A histidine sits in the middle of the surface we are looking at today, on a helical stretch lined with acidic side chains. It belongs to our target, a MarR family transcriptional regulator from Pseudomonadota, and facing it is a helical minibinder of 70 residues. Nobody has measured binding here: every structure and every effect you will meet is a computer prediction.

Here is the target, which may be one domain of the full protein: MVSTNMPPYRVSLAGLLLAAREAVMAPIRPCLRDAGVTDQQWRVLRALSDEGALDLGSLAAHALLHPPSATRIIKDMADRGLIQRAVDPANKRRIILQLTEAGEDLVHDASPQIIDVLDSYAADLGTARLAALRRELQALIDIIGKEEARRN

And here is the starting binder: SFEARVQRYADYYIRKDPALREIIERHAEEQREKARSLSPEEQRQLAAEVGKRFYLEYKKLRREREAAAQ

Computed backbone of the complex, before any changes:
Amino acid sequence: MVSTNMPPYRVSLAGLLLAAREAVMAPIRPCLRDAGVTDQQWRVLRALSDEGALDLGSLAAHALLHPPSATRIIKDMADRGLIQRAVDPANKRRIILQLTEAGEDLVHDASPQIIDVLDSYAADLGTARLAALRRELQALIDIIGKEEARRN
Amino acid sequence: SFEARVQRYADYYIRKDPALREIIERHAEEQREKARSLSPEEQRQLAAEVGKRFYLEYKKLRREREAAAQ
């Protein structure tokens, strides 16, 4: 590994990823505010909408949340009537989580505006370039995950 | 475009339940001609309305399947 001067943070890998995420999310946040949910709550809604019912650990992983945060957020959303939980009859220690009809309604009602924003990114950047970007980000995630698994 | 937006909704719900394909494609076809005479903003609104019809069919089918699983 060649050691070089540390680049300014905003153009380092970590800085660019943070800045890119913030840029992508900025036009989406008003849509989420109008829907009455936070970014983290939206990720939980999407995970359950996309995957169906999930246990707590799987939901946290799909929503990209730390488990303590996921537990609190899920409780708040259950209190709002967006998520329901049940004990698995075959394993009473297992909590199964799914969207209520109100949760499904919220996802459906909010999606058109968010789709409009996502469509604007594809139009501005180009569908081929956006696809290539997603592919490289997935490759980076996969490579780093393999290295962490080897160290543990 | 209307076609692209409606196809995205269709793909999403057909992935959730493939039995919806015929009904979804019929709803999309019924509105295609109307969309051609609309402004881009009106096309977006119409596509969202068509997406809502897909969602309602999905909810109906989900309820029927849950009832049958009793």

That histidine is the target's H108. On one side of it lie E101, E104 and D105; on the other come D109, P112, I115, D116 and D119, while S49, D50 and E51 form a separate patch. The binder meets this surface with its first and third helices. Every swap is made in the binder, and each variant is compared with the parent sequence, meaning the best design up to that point.

We begin with the Y55H variant, and the predicted verdict is a much improved binder. In helix 3, the tyrosine lies against the target's E104, D105 and H108, with hydrogen bonds to the backbone there and to the D105 side chain. Histidine gives up the backbone bonds but still bonds to D105 and rests on E104 and H108. The binder's K16 and Y58 now reach E104, although R5, Y9 and Y12 lose some contact. Perhaps the smaller ring lets its neighbors settle around that glutamate. We carry Y55H forward.

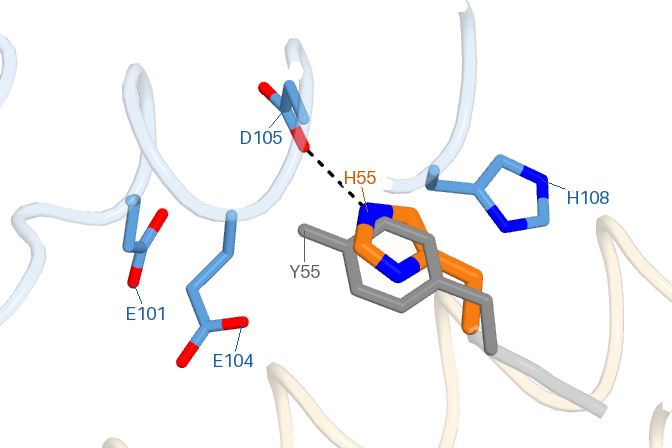
Y55H beside the target's E101, E104, D105 and H108, with the old side chain in gray, the new one in orange and target residues in blue. Dashes in these pictures mark polar contacts in a single prediction; the text goes by what most predictions agree on, which may be fewer bonds.

Benchmarked against this new parent sequence, the Y13Q variant ranks far lower for predicted binding. Y13, in helix 1, hydrogen-bonds to the target's H108. Glutamine could make such a bond in principle, yet it finds no lasting partner, and the binder's K16 lets go of the target's S49 backbone. The reach and stiffness of the ring probably matter, so the tyrosine stays.

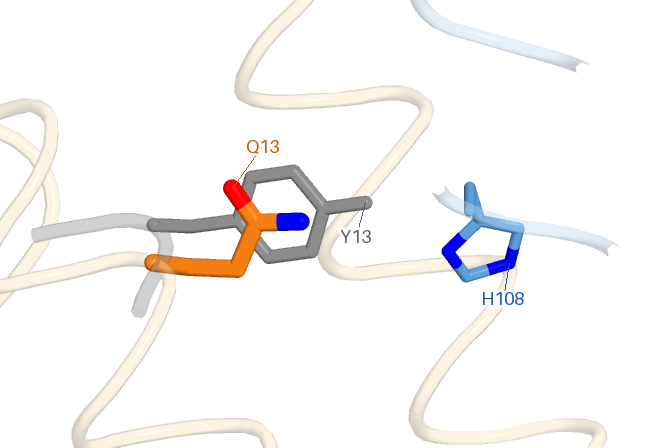
Y13Q with the target's H108.

Binding after A48N is predicted to be stronger. In the parent sequence, this helix 3 alanine has no consistent contact, whereas asparagine leans on the target's P112. The binder's R5 and Y9 also pack against I115, and R5 recovers its salt bridge to D119. A somewhat longer side chain seems to fill a gap and steady this end of the interface. A48N joins Y55H.

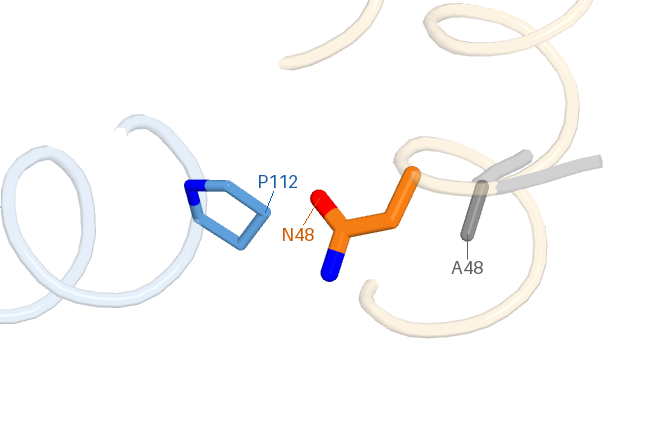
A48N with the target's P112.

In the model, K60R leaves the complex with the target essentially unchanged. Neither lysine nor arginine engages the target from this helix 3 position, and the charge is the same. The neighboring K59 picks up packing against the target's E101, to no evident benefit. We keep the parent sequence.

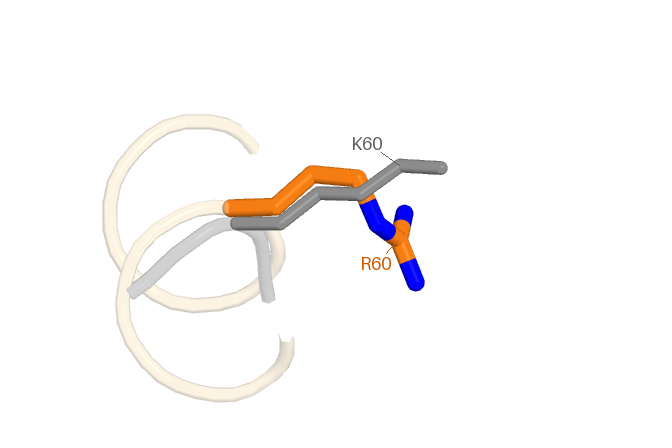
K60R, with no target residue near enough to draw.

Now the variant combining R5F, Y13S, G51T and R62F. The computed verdict is a severely impaired binder. It docks differently, without R5's salt bridges to the target's D116 and D119, Y13's bond to H108, or R62's hold on E104 and the L99 backbone. None of their replacements keeps a contact, though the binder's T51 packs on I115. Losing positive charge against an acidic surface is a plausible cause, but we cannot single out a swap, and none is kept.

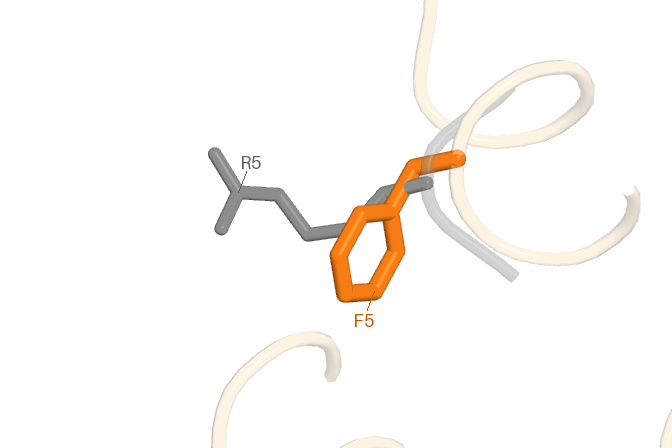
R5F, with the old binder laid onto the new pose and no target residue close enough to show.

Set against the parent sequence, the R63H variant ranks lower for predicted binding. R63, late in helix 3, lies along the target's E101 and forms a salt bridge with it. Histidine, shorter and mostly uncharged, does neither. The binder's K59 takes up E101, but that apparently does not make up the loss, and R63 stays.

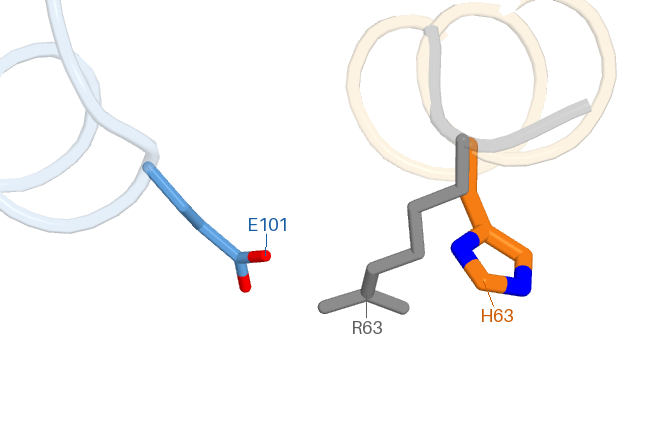
R63H with the target's E101.

Binding after R63E is expected to be weaker. Again the contact with the target's E101 disappears and K59 steps in; this time the binder's Y9 also comes off H108. Since a mostly neutral and an acidic replacement both fall short, the likely common cause is the missing long, positive side chain. This swap is dropped too.

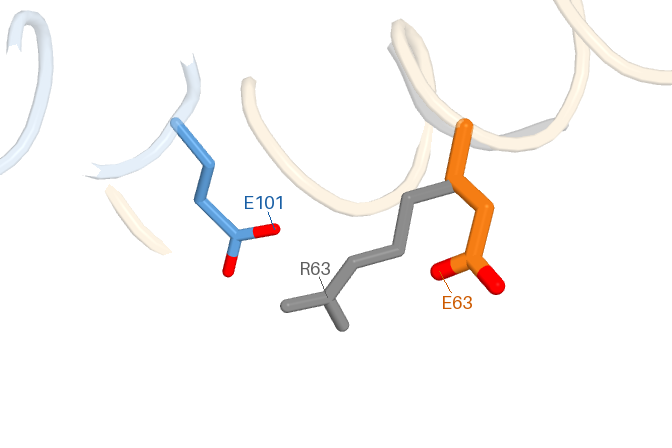
R63E with the target's E101.

Together, Y9E, R36K, N48E and H55D are predicted to destabilize the complex greatly. The binder shifts to another pose. Position 9 trades packing on the target's H108 and I115 for a hydrogen bond to H108, position 48 leaves P112 for a salt bridge with R134, and position 55 loses its contacts. Position 36, in helix 2, has none either way. Adding acids to face an acidic site probably hurts, though the blame cannot be divided. The parent sequence stands.

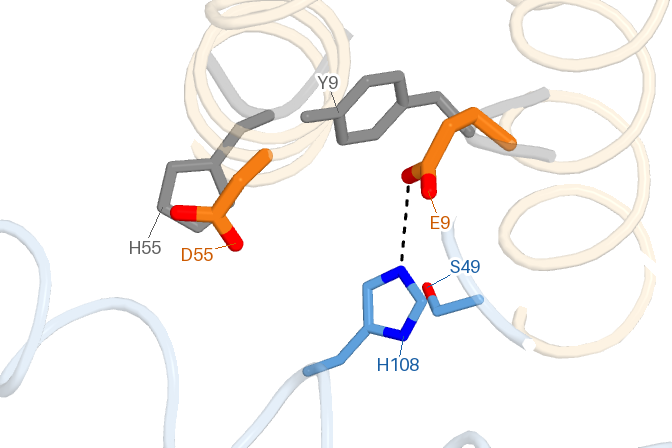
Y9E and H55D with the target's S49 and H108, the old binder laid onto the new pose.

For the R5Q variant, the modelled verdict is an impaired binder. Look at what this helix 1 arginine does: it bonds to the backbone of the target's P112, lies across I115, and forms salt bridges with D116 and D119. Neutral glutamine keeps none of that, and the binder's Y9 and N48 slip off I115 and P112 respectively. Arginine appears to suit a spot that offers both a hydrophobic surface and negative charges, and we retain it.

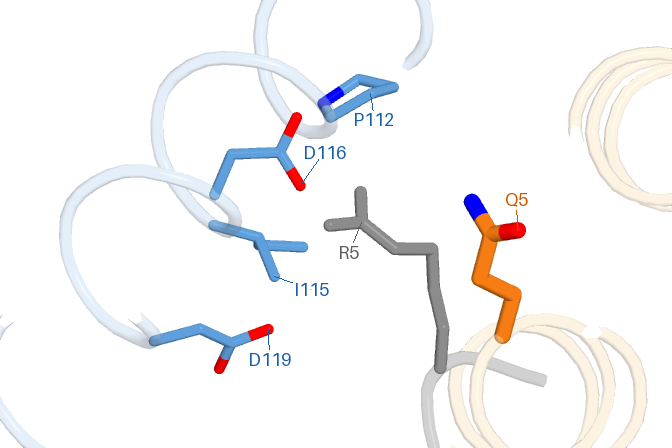
R5Q with the target's P112, I115, D116 and D119.

Compared with the parent sequence, the Y13L variant ranks far lower for predicted binding. Leucine offers hydrophobic bulk but has no hydroxyl for the target's H108. The model cannot place this variant reliably, so there are no new contacts to read. Bulk alone seems insufficient, and we keep Y13.

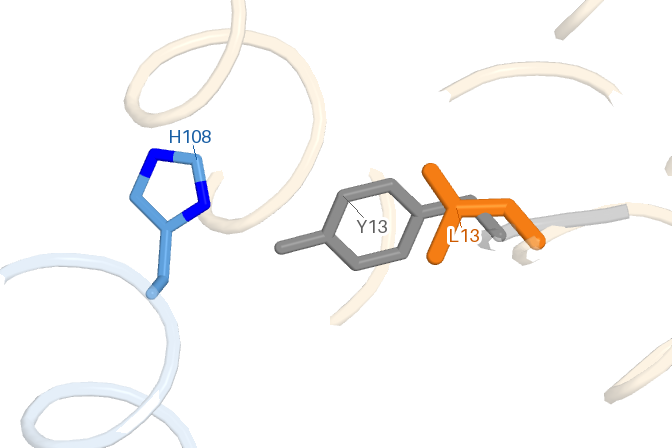
Y13L with the target's H108, the variant laid onto the parent's pose.

Binding after K59E is computed to be much weaker. In the parent sequence, this helix 3 lysine rests on the target's D105 and pairs with its charge. No dependable pose emerges for the variant, but a glutamate here would face the acidic cluster of E101, E104 and D105, so repulsion is a reasonable guess. The lysine remains.

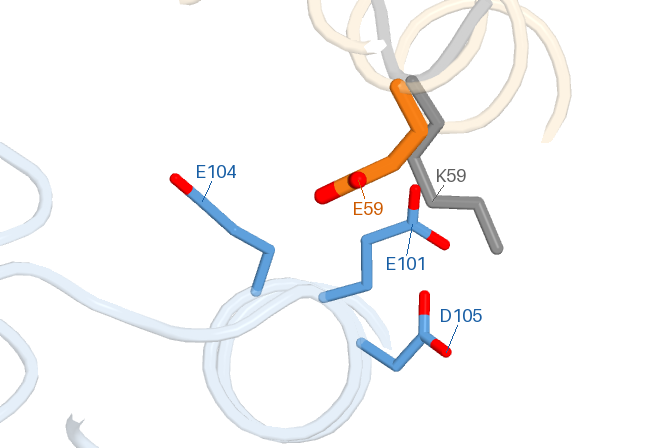
K59E with the target's E101, E104 and D105, the variant laid onto the parent's pose.

The R15E swap is predicted to destabilize the complex. From helix 1, R15 makes a salt bridge to the target's D50, and glutamate makes no regular contact at all. This separate patch appears to favor positive charge as well, so we leave the swap behind.

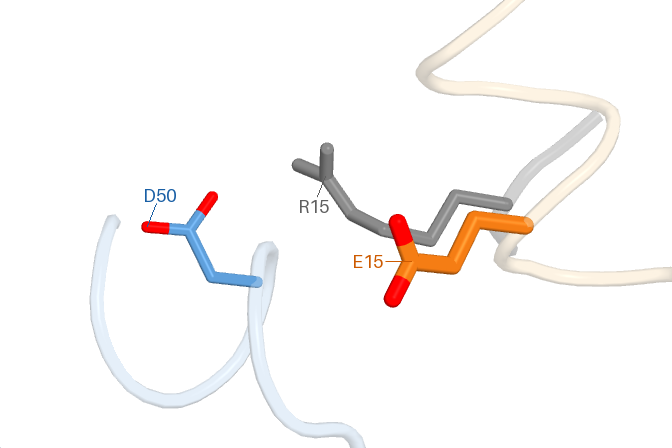
R15E with the target's D50.

Next is the R8E variant, and the predicted verdict is an impaired binder. R8, also in helix 1, covers the target's I115 and pairs with D119. Glutamate loses both interactions and puts a negative charge close to D119. Attraction has presumably become repulsion, and R8 stays.

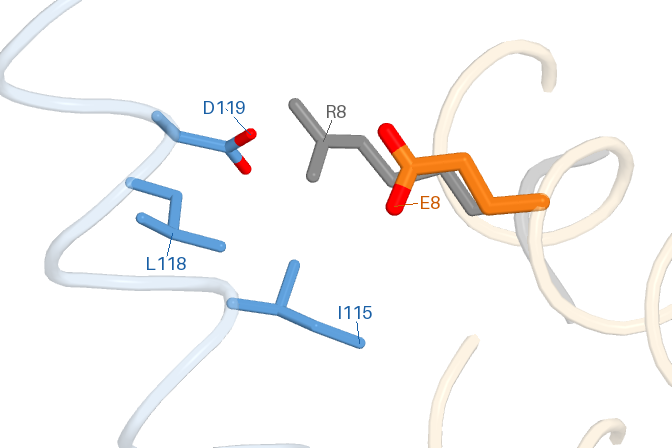
R8E with the target's I115, L118 and D119.

Benchmarked against the parent sequence, the Y13D variant ranks far lower for computed binding. The tyrosine's bond to the target's H108 is at stake again, and the variant has no trustworthy pose. Aspartate can pair with histidine, but it is much shorter than tyrosine. Like glutamine and leucine, it probably cannot put a polar group where the ring holds its hydroxyl. We discard it.

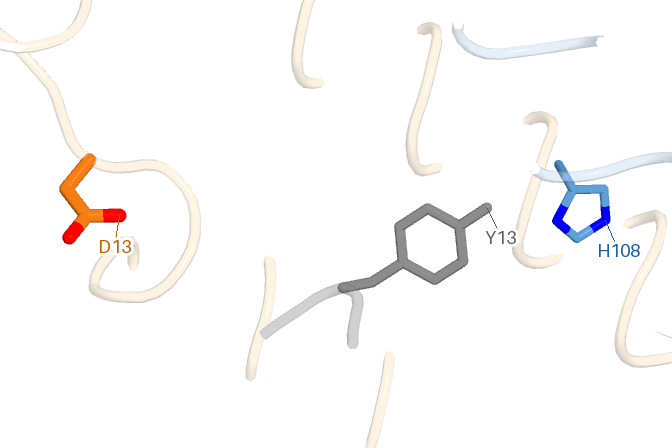
Y13D with the target's H108, the variant laid onto the parent's pose.

Binding after R5K, Y13T, K16N and R63H together is predicted to be much weaker. These swaps alter the residues that hold the target's D116 and D119, H108, S49 and E104, and E101, and the model finds no convincing placement. R63H is already unfavorable alone, but we cannot tell what each of the others adds. None goes forward.

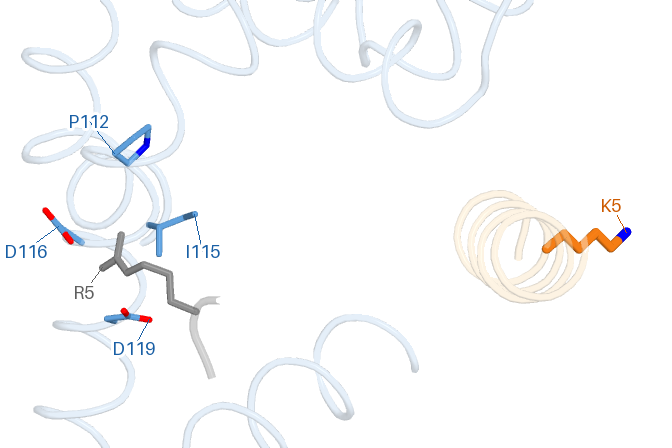
R5K with the target's P112, I115, D116 and D119, the variant laid onto the parent's pose.

In the prediction, K16Y strongly destabilizes the complex. This helix 1 lysine links the two patches, bonding to the target's S49 backbone and forming a salt bridge with E104. Tyrosine only grazes G52 and E104. The binder's Y9 and R63 also lose packing on H108 and E101 respectively, while K59 gains E101. A flexible, charged side chain seems to fit here better than a neutral ring, so K16 is retained.

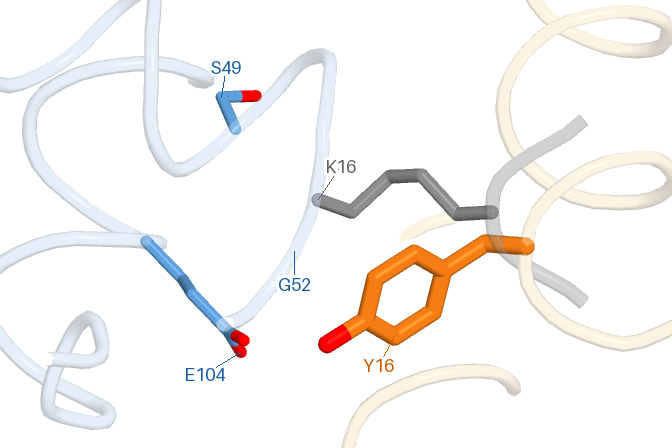
K16Y with the target's S49, G52 and E104.

Consider the variant with Y12I, E29A, R44K and K60R. The computed verdict is an improved binder. In helix 1, isoleucine gives up Y12's hydrogen bond and packing with the target's S49. In helix 3, K44 forms a salt bridge with D116, which R44 only brushes in the parent sequence. Positions 29, in helix 2, and 60 stay clear of the target. The salt bridge may help, as may shedding a negative charge at 29, but only K60R has been tried alone, with no clear effect. All four are carried forward.

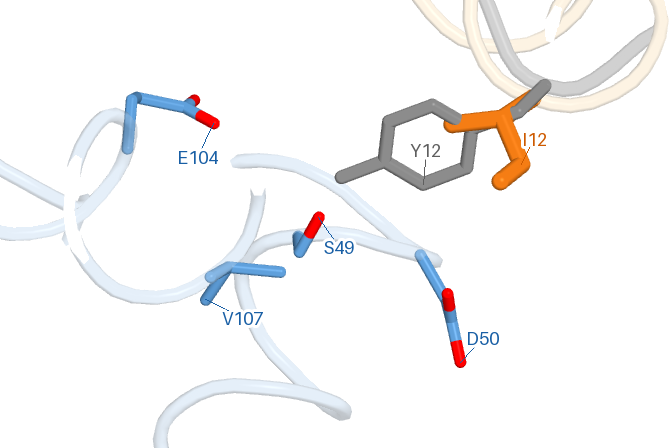
Y12I with the target's S49, D50, E104 and V107.

Against that updated parent sequence, the G51D variant ranks far lower for predicted binding. The helix 3 glycine hardly meets the target's H108, and aspartate gains a hydrogen bond to it. But the binder's Y9 and Y13 both stop packing on H108, and R5 loses its bond to the P112 backbone. The added bulk or charge probably disturbs more than the new bond repays, so glycine stays.

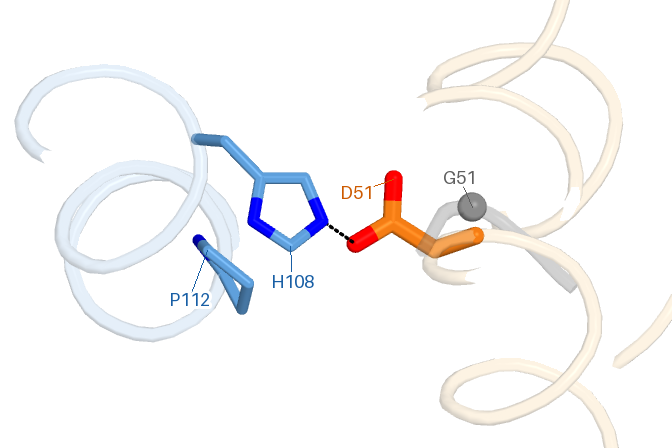
G51D with the target's H108 and P112.

That brings us to the best design overall, which carries Y12I, E29A, R44K, A48N, Y55H and K60R. Its interface is modelled with confidence, and it is predicted to bind far better than the starting binder.

Here is its sequence: SFEARVQRYADIYIRKDPALREIIERHAAEQREKARSLSPEEQKQLANEVGKRFHLEYKRLRREREAAAQ

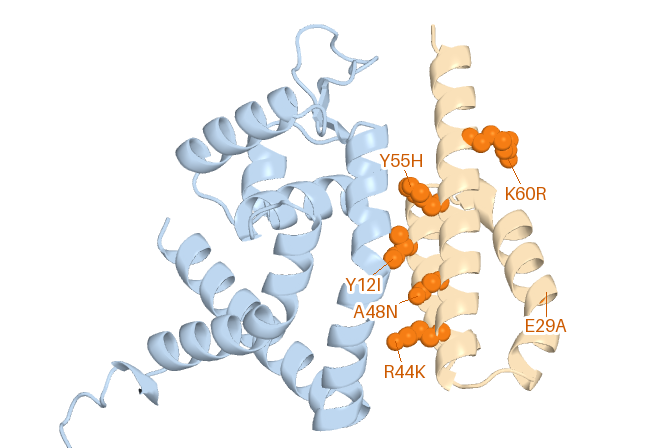
The whole final complex, with the target in pale blue, the binder in pale orange and the side chains that differ from the start as orange spheres.

So what does this target want? The predictions favor rings around its H108: tyrosine at binder position 13 above all, with Y9 alongside, and histidine over tyrosine at 55, where it also bonds to D105. They favor asparagine over alanine at 48, against P112.

Around that center, they favor long, positive side chains. The binder's R5 and R8 cover I115 while reaching the nearby aspartates, R15 meets the D50 and E51 patch, K16 links S49 to E104, and K59 and R63 hold D105 and E101. The final model also pairs the binder's K44 with D116, K52 with D109, and both Y58 and R62 with E104, though none of these is tested alone.

As for what to avoid, the predictions argue against replacing Y13, taking the charge from 5, 16 or 63, and putting acids at 8, 15, 59 or 63. They also prefer glycine to aspartate at 51, where a new hydrogen bond to H108 comes at the cost of the packing around it.